Biochemist: Our target is a plasmid stabilisation system protein from Bacillota, and the binder is a 74-residue minibinder.

The target sequence is: MQLKLSKQAQKYLDSVDSNTRKKLYKALEQLSKLEGNIVKLKGTNNCYRYKIAHYRILFKWDKGDIMITVAEINTRTNIKY

The starting binder is: SRAEMKRELEDLLDDTYALQMYVMDTLGSVGRRIIRASGDPADARRRVERVQDSARDIFNGIADAIEDLIDMLN

A model of the two together, with the target as the first chain:
């Protein structure tokens, strides 16, 4: 599978520290093989979430397509207080 | 039960992500049309992107809040 990163996803990857970036690239590599904790979003035709630790990767994929479009990458920002 | 409450919150979290995808898709498609129709497309793009960033922050906040409740059940 091939990954296309949205402008937001590219910007996010550029903005994080090197350790976080390496972790996210490993997750994206697994995603490109359709491996890992992938959940289809109910009520959508082609939207999914890749679950990894505190990160949120939202993507689109049409069955039979070789392209996966990563729409959003974020992290949980609230820390236990 | 604790398991039932956690399941309900996890379902709510997934619904929140599904809504986020729909909202962001619509903002994207309508935003491109606004930019195309604008007399100042560079300015219109900046304004549309600011709206998209604001919406993303709101959804991230909602997701964070739901996860805080899930954490209370762990």
């Amino acid at each position: 599978m091939q990954l296309k990163l949205s402008k937001q996803a590219q910007k996010y990857l550029d903005s994080v520290d090197s350790n976080t970036r390496k972790k996210l690239y490993k997750a994206l590599e697994q995603l490109s093989k359709l491996e890992g904790n992938i959940v289809k979003l109910k009520g959508t035709n082609n939207c999914y979430r890749y679950k990894i630790a505190h990160y949120r990767i939202l993507f689109k994929w049409d069955k039979g397509d070789i392209m996966i479009t990563v729409a959003e990458i974020n992290t949980r920002t609230n820390i236990k207080y | 039960s604790r398991a039932e409450m956690k399941r309900e919150l996890e379902d709510l979290l997934d619904d929140t992500y599904a809504l986020q995808m729909y909202v962001m898709d619509t903002l994207g498609s309508v935003g491109r049309r606004i930019i195309r129709a604008s007399g100042d497309p560079a300015d219109a793009r900046r304004r549309v992107e600011r709206v998209q960033d604001s919406a993303r922050d709101i959804f991230n906040g909602i997701a964070d809040a739901i996860e805080d409740l899930i954490d209370m059940l762990n």

What is the site like?

Structural biologist: It is mostly strands and loops. The target's L41, C47 and L58 form a hydrophobic patch among basic residues, including K42, R49, R56, K60 and R76, and the acidic E72. Binder helix 1 covers the patch, while helix 2 reaches E72 and the loop from R76 to N78. All structures and binding effects here are computed, and it would take experiments to confirm them. Each variant is built on the best design so far, the incumbent, and compared with it.

Biochemist: What do the binder replacements D43E and D64N do?

Structural biologist: They are predicted to weaken binding. Position 43 makes no lasting target contact either way. Also on helix 2, N64 trades aspartate's salt bridge to target R56 for a hydrogen bond and loses target N78. That may be the cost, though the replacements aren't separated.

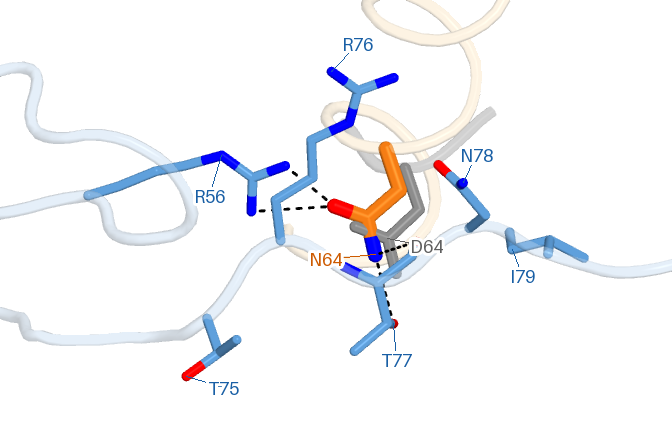
D64N beside target R56 and R76 to N78, with the old side chain gray, the new one orange and target residues blue. Dashes in these pictures mark polar contacts in a single prediction; the text goes by what most predictions agree on, which may be fewer bonds.

Biochemist: And Y17L?

Structural biologist: Predicted binding is essentially unchanged, so the incumbent stays. On helix 1, tyrosine lies against target L41, R49, R56 and L58 and hydrogen-bonds to that R56. Leucine gives up the bond and R49 but keeps the rest, suggesting that nonpolar contact does much of the work.

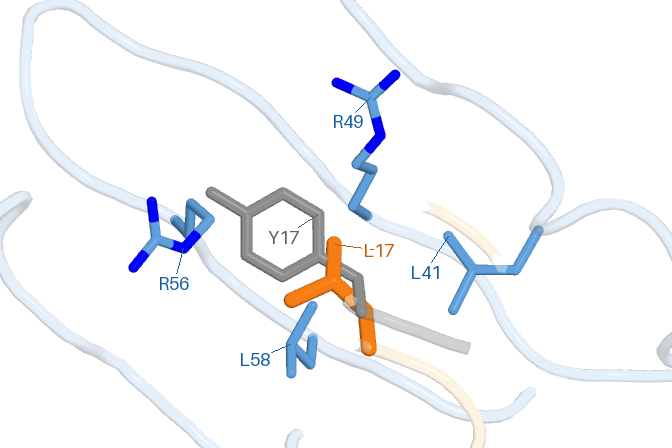
Y17L among target L41, R49, R56 and L58.

Biochemist: How about D14N with Q20H?

Structural biologist: This pair is predicted to strengthen binding and becomes the incumbent. N14 loses the salt bridge to target R49 and only grazes K40 and L41. H20 rests against target E72 and hydrogen-bonds to it, where glutamine hardly reached. The histidine is a plausible source of the gain, but neither replacement appears alone.

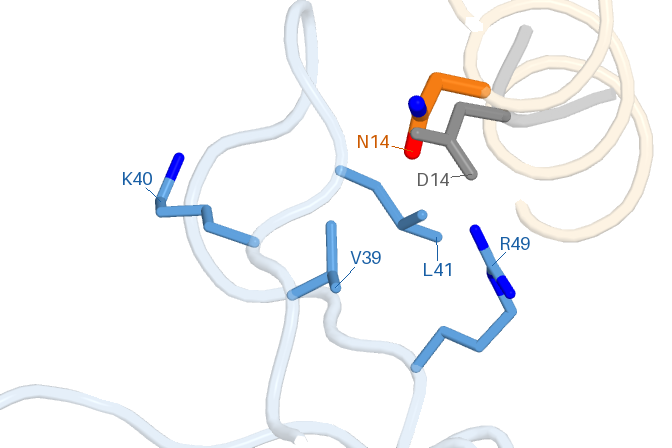
D14N near target K40, L41 and R49.

Biochemist: What happens with Y17R and E67D?

Structural biologist: They are predicted to weaken binding greatly. The binder can't be placed reliably, so its new contacts are unknown. Arginine may be unwelcome beside target R49 and R56, and the shorter aspartate may miss E67's salt bridges to target R56 and R76.

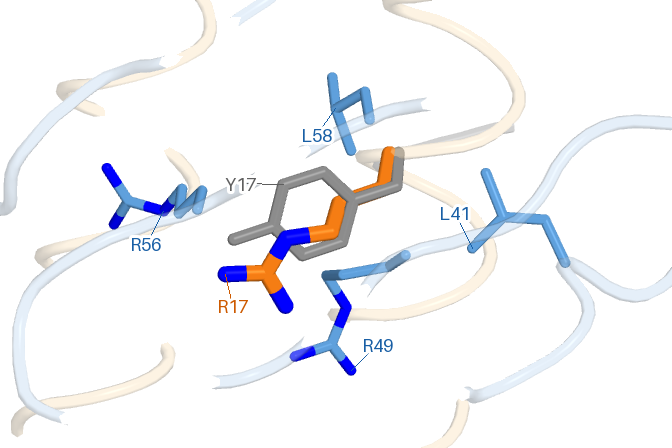
Y17R laid onto the earlier design's pose, with target L41, R49, R56 and L58.

Biochemist: And M21F?

Structural biologist: Phenylalanine is predicted to strengthen binding, and it is carried forward. It keeps methionine's contacts with target C47, L58 and K60 and adds L41 and F59. The broad ring probably covers the hydrophobic patch better, outweighing a lost hydrogen bond between binder N60 and target N74.

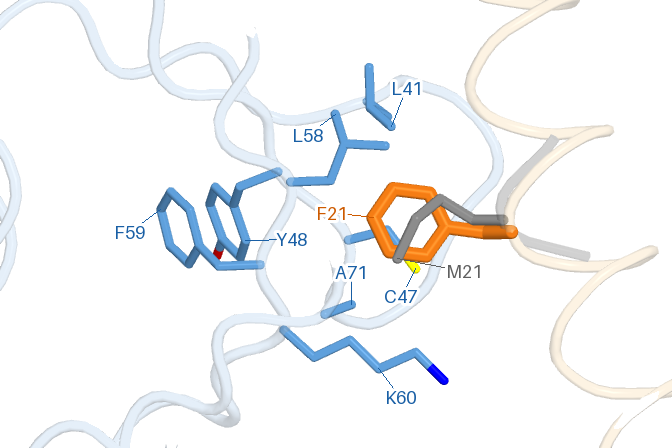
M21F against target L41, C47, L58, F59 and K60.

Biochemist: What about Y22P with D64N?

Structural biologist: Together they are predicted to weaken binding. N64 again exchanges the salt bridge to target R56 for a hydrogen bond, and here it loses target T77. Position 22 has no regular target partner, but proline could distort helix 1, so either replacement might be responsible.

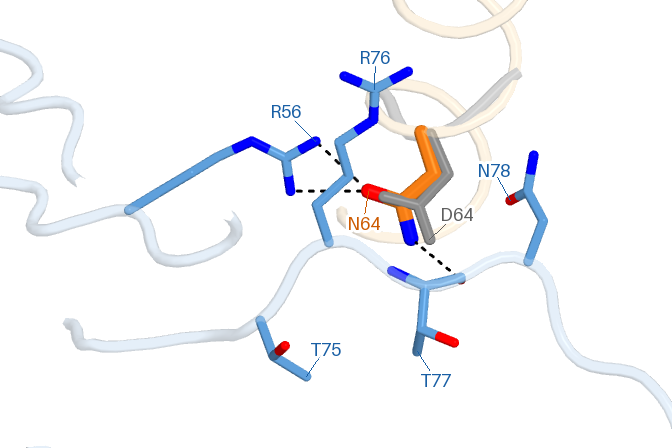
D64N with target R56, R76 and T77.

Biochemist: Y17F and R56Y?

Structural biologist: Binding is predicted to weaken. F17 keeps tyrosine's neighbours but lacks the hydroxyl for bonding to target R56. The binder's own R56, on helix 2, forms a salt bridge with target E72; tyrosine loses that and bonds to the backbone of target I73. Either loss could matter.

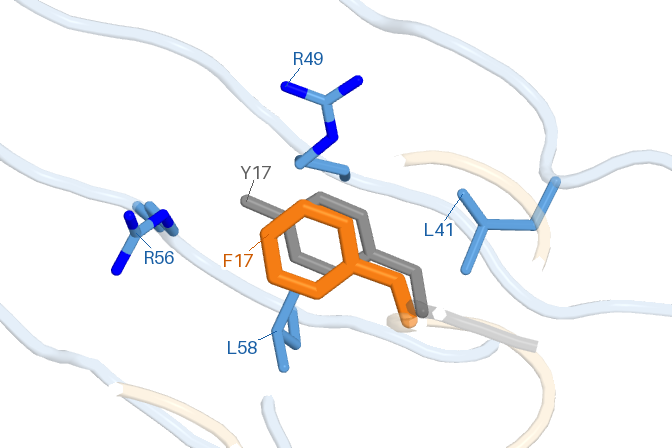
Y17F among target L41, R49, R56 and L58.

Biochemist: What do D25P and F59Y do?

Structural biologist: They are predicted to weaken binding sharply. P25 removes the salt bridge to target K60 and may disturb helix 1, since proline lacks a backbone amide hydrogen. Binder F59 only brushes target R56 and L58, and tyrosine there makes no lasting contact. Their shares of the damage are unresolved.

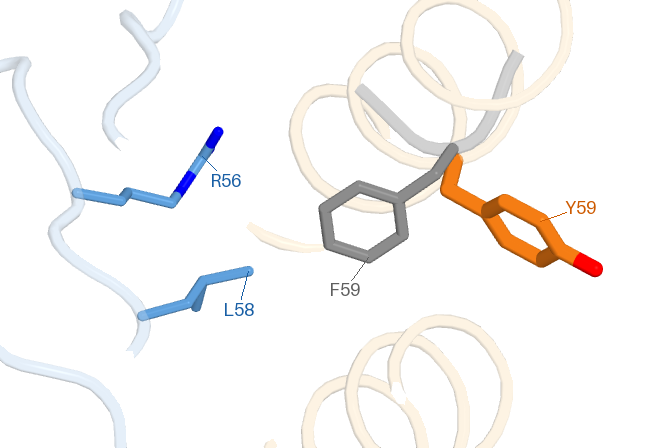
Binder F59Y near target R56 and L58.

Biochemist: And binder R56H alone?

Structural biologist: That is predicted to weaken binding greatly. Histidine still touches target Q8 and E72, but a hydrogen bond replaces the salt bridge to E72. Elsewhere, binder D53 pairs with target K11, while binder R45 approaches the like-charged target K7. Arginine's reach and charge seem valuable here.

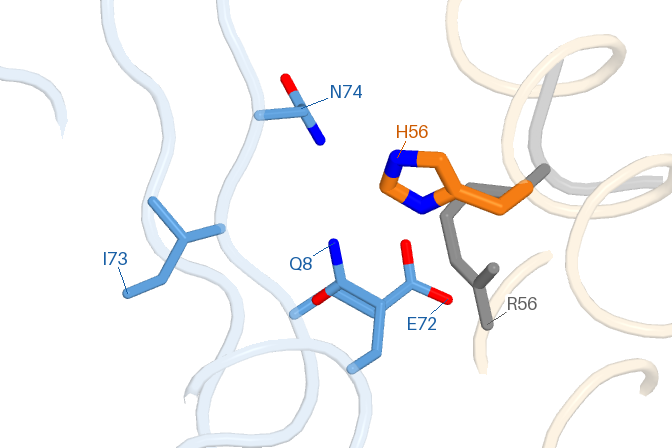
Binder R56H beside target Q8, E72 and N74.

Biochemist: How does R56V fare?

Structural biologist: Valine is predicted to weaken binding too. It touches only target E72, losing the salt bridge along with Q8 and N74. That fits a preference for arginine, although these contacts don't clearly explain why histidine fares worse.

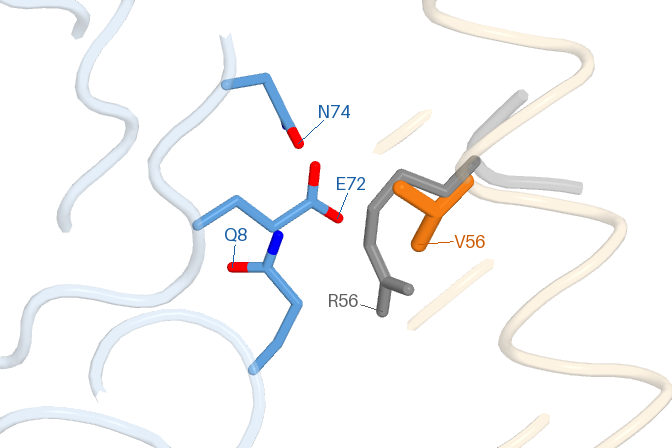
Binder R56V with target Q8, E72 and N74.

Biochemist: What about N14Y and Y17E?

Structural biologist: The pair is predicted to weaken binding substantially. In this incumbent, N14 sits against target L41 and K42 and bonds to the K42 backbone; tyrosine meets target V39 instead. E17 gains a salt bridge to target R49 but leaves R56 and L58. Apparently that charge pairing can't repay the combined losses.

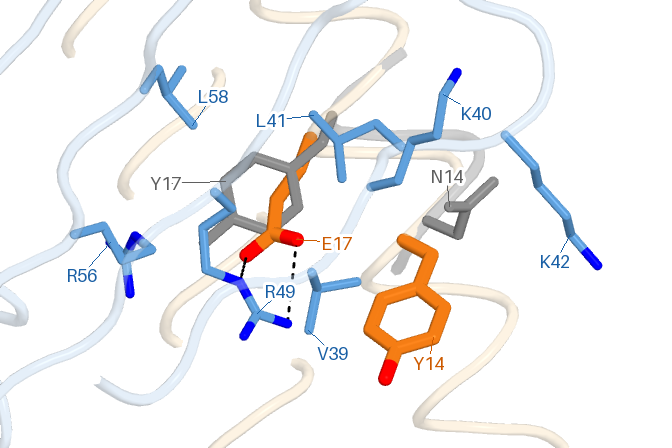
N14Y and Y17E with target V39, L41, K42, R49, R56 and L58.

Biochemist: And F21V?

Structural biologist: It is predicted to weaken binding by a wide margin. Valine retains target C47 and L58 but loses L41, F59 and K60, and binder H20 loses its hydrogen bond to target E72. A small branched side chain probably leaves too much of the patch uncovered.

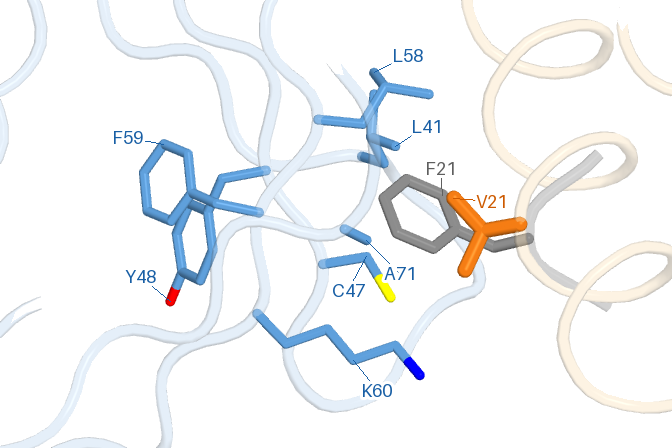
F21V facing target L41, C47, L58, F59 and K60.

Biochemist: What does D25S do?

Structural biologist: Serine is predicted to weaken binding. The salt bridge to target K60 disappears, and binder F21 slips away from target F59. With only this replacement involved, the result suggests that a negative charge beside the patch is useful.

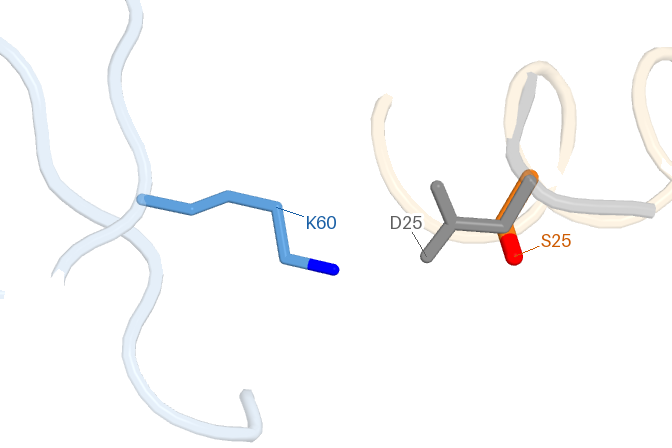
D25S near target K60.

Biochemist: Y17F together with M24G?

Structural biologist: These are predicted to weaken binding. F17 again keeps the ring's contacts without the hydrogen bond to target R56. M24 only skims target E72, so glycine removes little contact, but its flexibility may destabilise helix 1. New hydrogen bonds from binder N60 to target E72 and N74 apparently don't compensate.

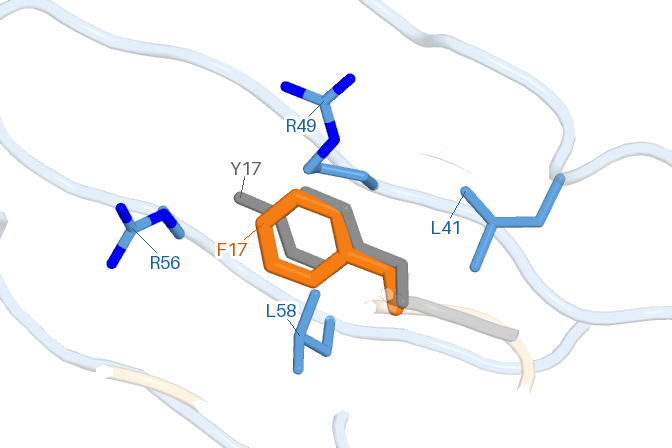
Y17F beside target L41, R49, R56 and L58.

Biochemist: How about F21M and M24Q?

Structural biologist: Here binding is predicted to weaken. Restoring methionine gives up target L41 and F59, while Q24, like its predecessor, hardly reaches target E72. Given the earlier result for M21F alone, losing the ring is the likelier cause.

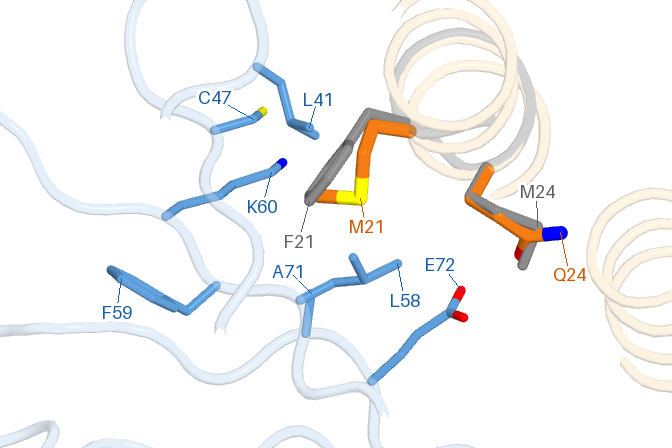
F21M and M24Q with target L41, C47, L58, F59, K60 and E72.

Biochemist: And D25W with D68F?

Structural biologist: That combination is predicted to weaken binding. W25 loses the salt bridge to target K60 and finds no new partner. F68 trades a salt bridge with target R76 for contact with target Y81, and binder D71 also lets go of R76. The added aromatic bulk seems a poor exchange for those charge pairs.

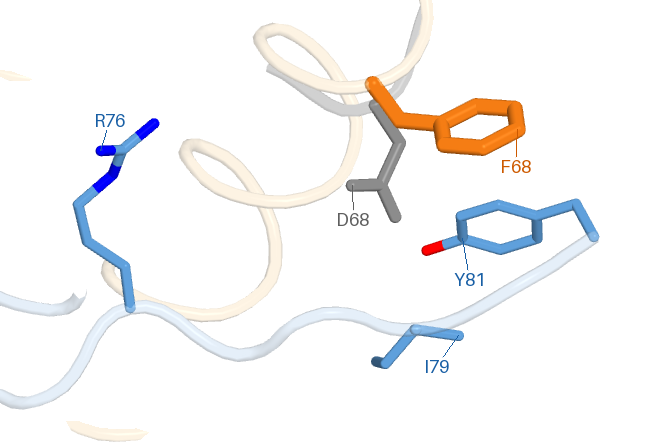
D68F near target R76, I79 and Y81.

Biochemist: What happens with Y17A and D71G?

Structural biologist: They are predicted to weaken binding severely. Alanine keeps only target L41, and G71 loses the salt bridge to target R76. Binder N14 and H20 also lose their hydrogen bonds, although binder E10 pairs with target R49 and K51. A gap at position 17 may unsettle helix 1, but glycine could contribute too.

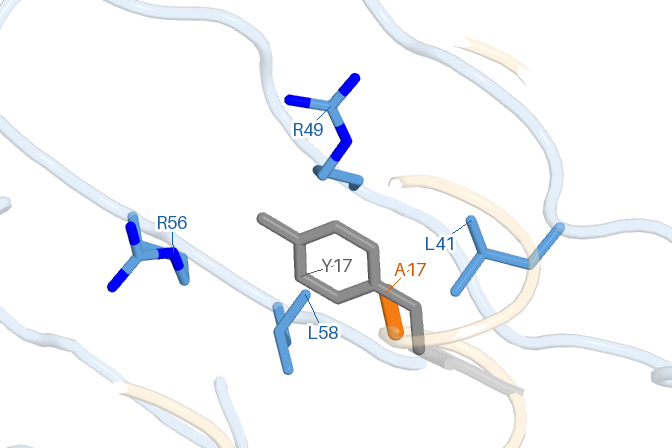
Y17A among target L41, R49, R56 and L58.

Biochemist: What about Y17L with D64N?

Structural biologist: This variant is predicted to strengthen binding and becomes the incumbent. L17 loses tyrosine's hydrogen bond but touches target L41, R49, R56 and L58. N64 gives up its salt bridge and settles along the target loop, hydrogen-bonding to R56, N78 and the backbones of T75 and T77. Binder E10 gains a salt bridge to target R49, while binder D68 and D71 lose theirs to target R76.

Earlier, Y17L made little difference and D64N appeared in losing pairs. An amide can both donate and accept hydrogen bonds, which may suit this loop when the surrounding binder positions it well. Neither replacement can take the credit alone.

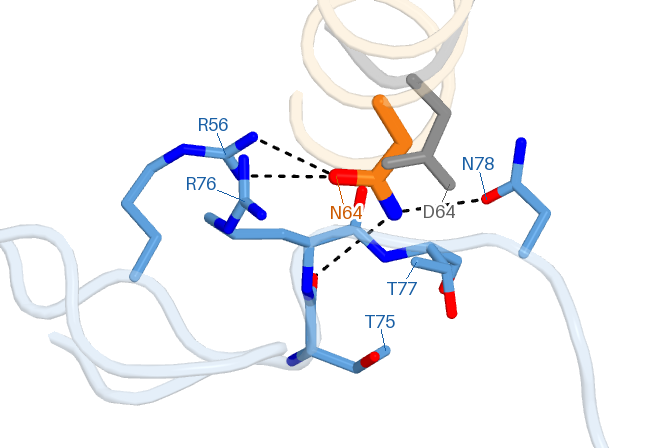
D64N alongside target R56 and T75 to N78.

Biochemist: And N64S?

Structural biologist: It is predicted to weaken binding, so N64 stays. Serine keeps the hydrogen bonds to target R56 and the T77 backbone, plus contact with R76, but loses T75 and N78. Binder D71 regains its salt bridge to target R76. Serine is probably too short to span the loop as asparagine does here.

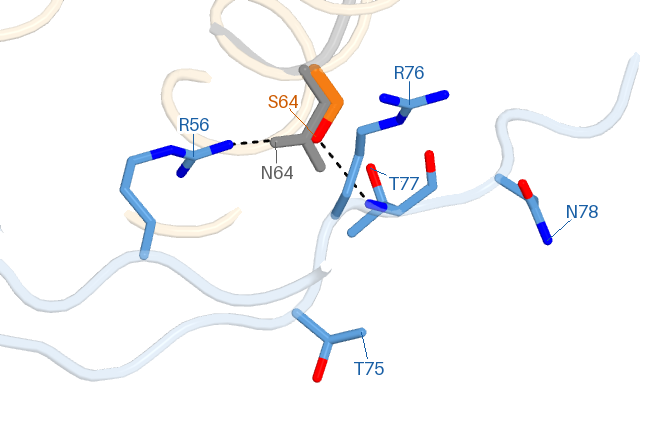
N64S with target R56 and T75 to N78.

Biochemist: Which design comes out best overall?

Structural biologist: The one carrying D14N, Y17L, Q20H, M21F and D64N, which together are predicted to strengthen binding greatly over the start.

Its sequence is: SRAEMKRELEDLLNDTLALHFYVMDTLGSVGRRIIRASGDPADARRRVERVQDSARDIFNGIANAIEDLIDMLN

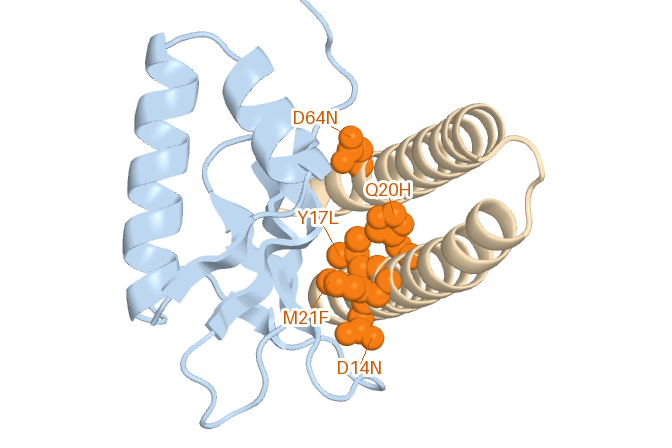
The final complex, with the target pale blue, the binder pale orange and side chains that differ from the start as orange spheres.

Biochemist: So what does this target want from a binder?

Structural biologist: The predictions favor a hydrophobic centre with well-placed polar groups around it. On helix 1, position 21 does best with phenylalanine over the target's L41, C47 and L58, ahead of methionine and far ahead of valine. Position 17 suits leucine or tyrosine; variants with alanine or a charge there fare very poorly, and those with phenylalanine also lose, though each has a second replacement. Nearby, the favored design has N14 bonding to the target's K42 backbone, H20 bonding to target E72, and an acidic D25 opposite target K60.

On helix 2, they favor arginine at 56 against target E72 and, in the final setting, asparagine at 64 along target T75 to N78. Binder E10, D11 and E67 supply further acids for the basic rim, though their individual worth is untested. The predictions argue against shrinking the hydrophobic anchors or removing the charges of binder D25 and R56, and more tentatively against proline or glycine in the helices. They also suggest revisiting a replacement when its neighbours change, since one that brings no gain in one setting can belong to a better design in another.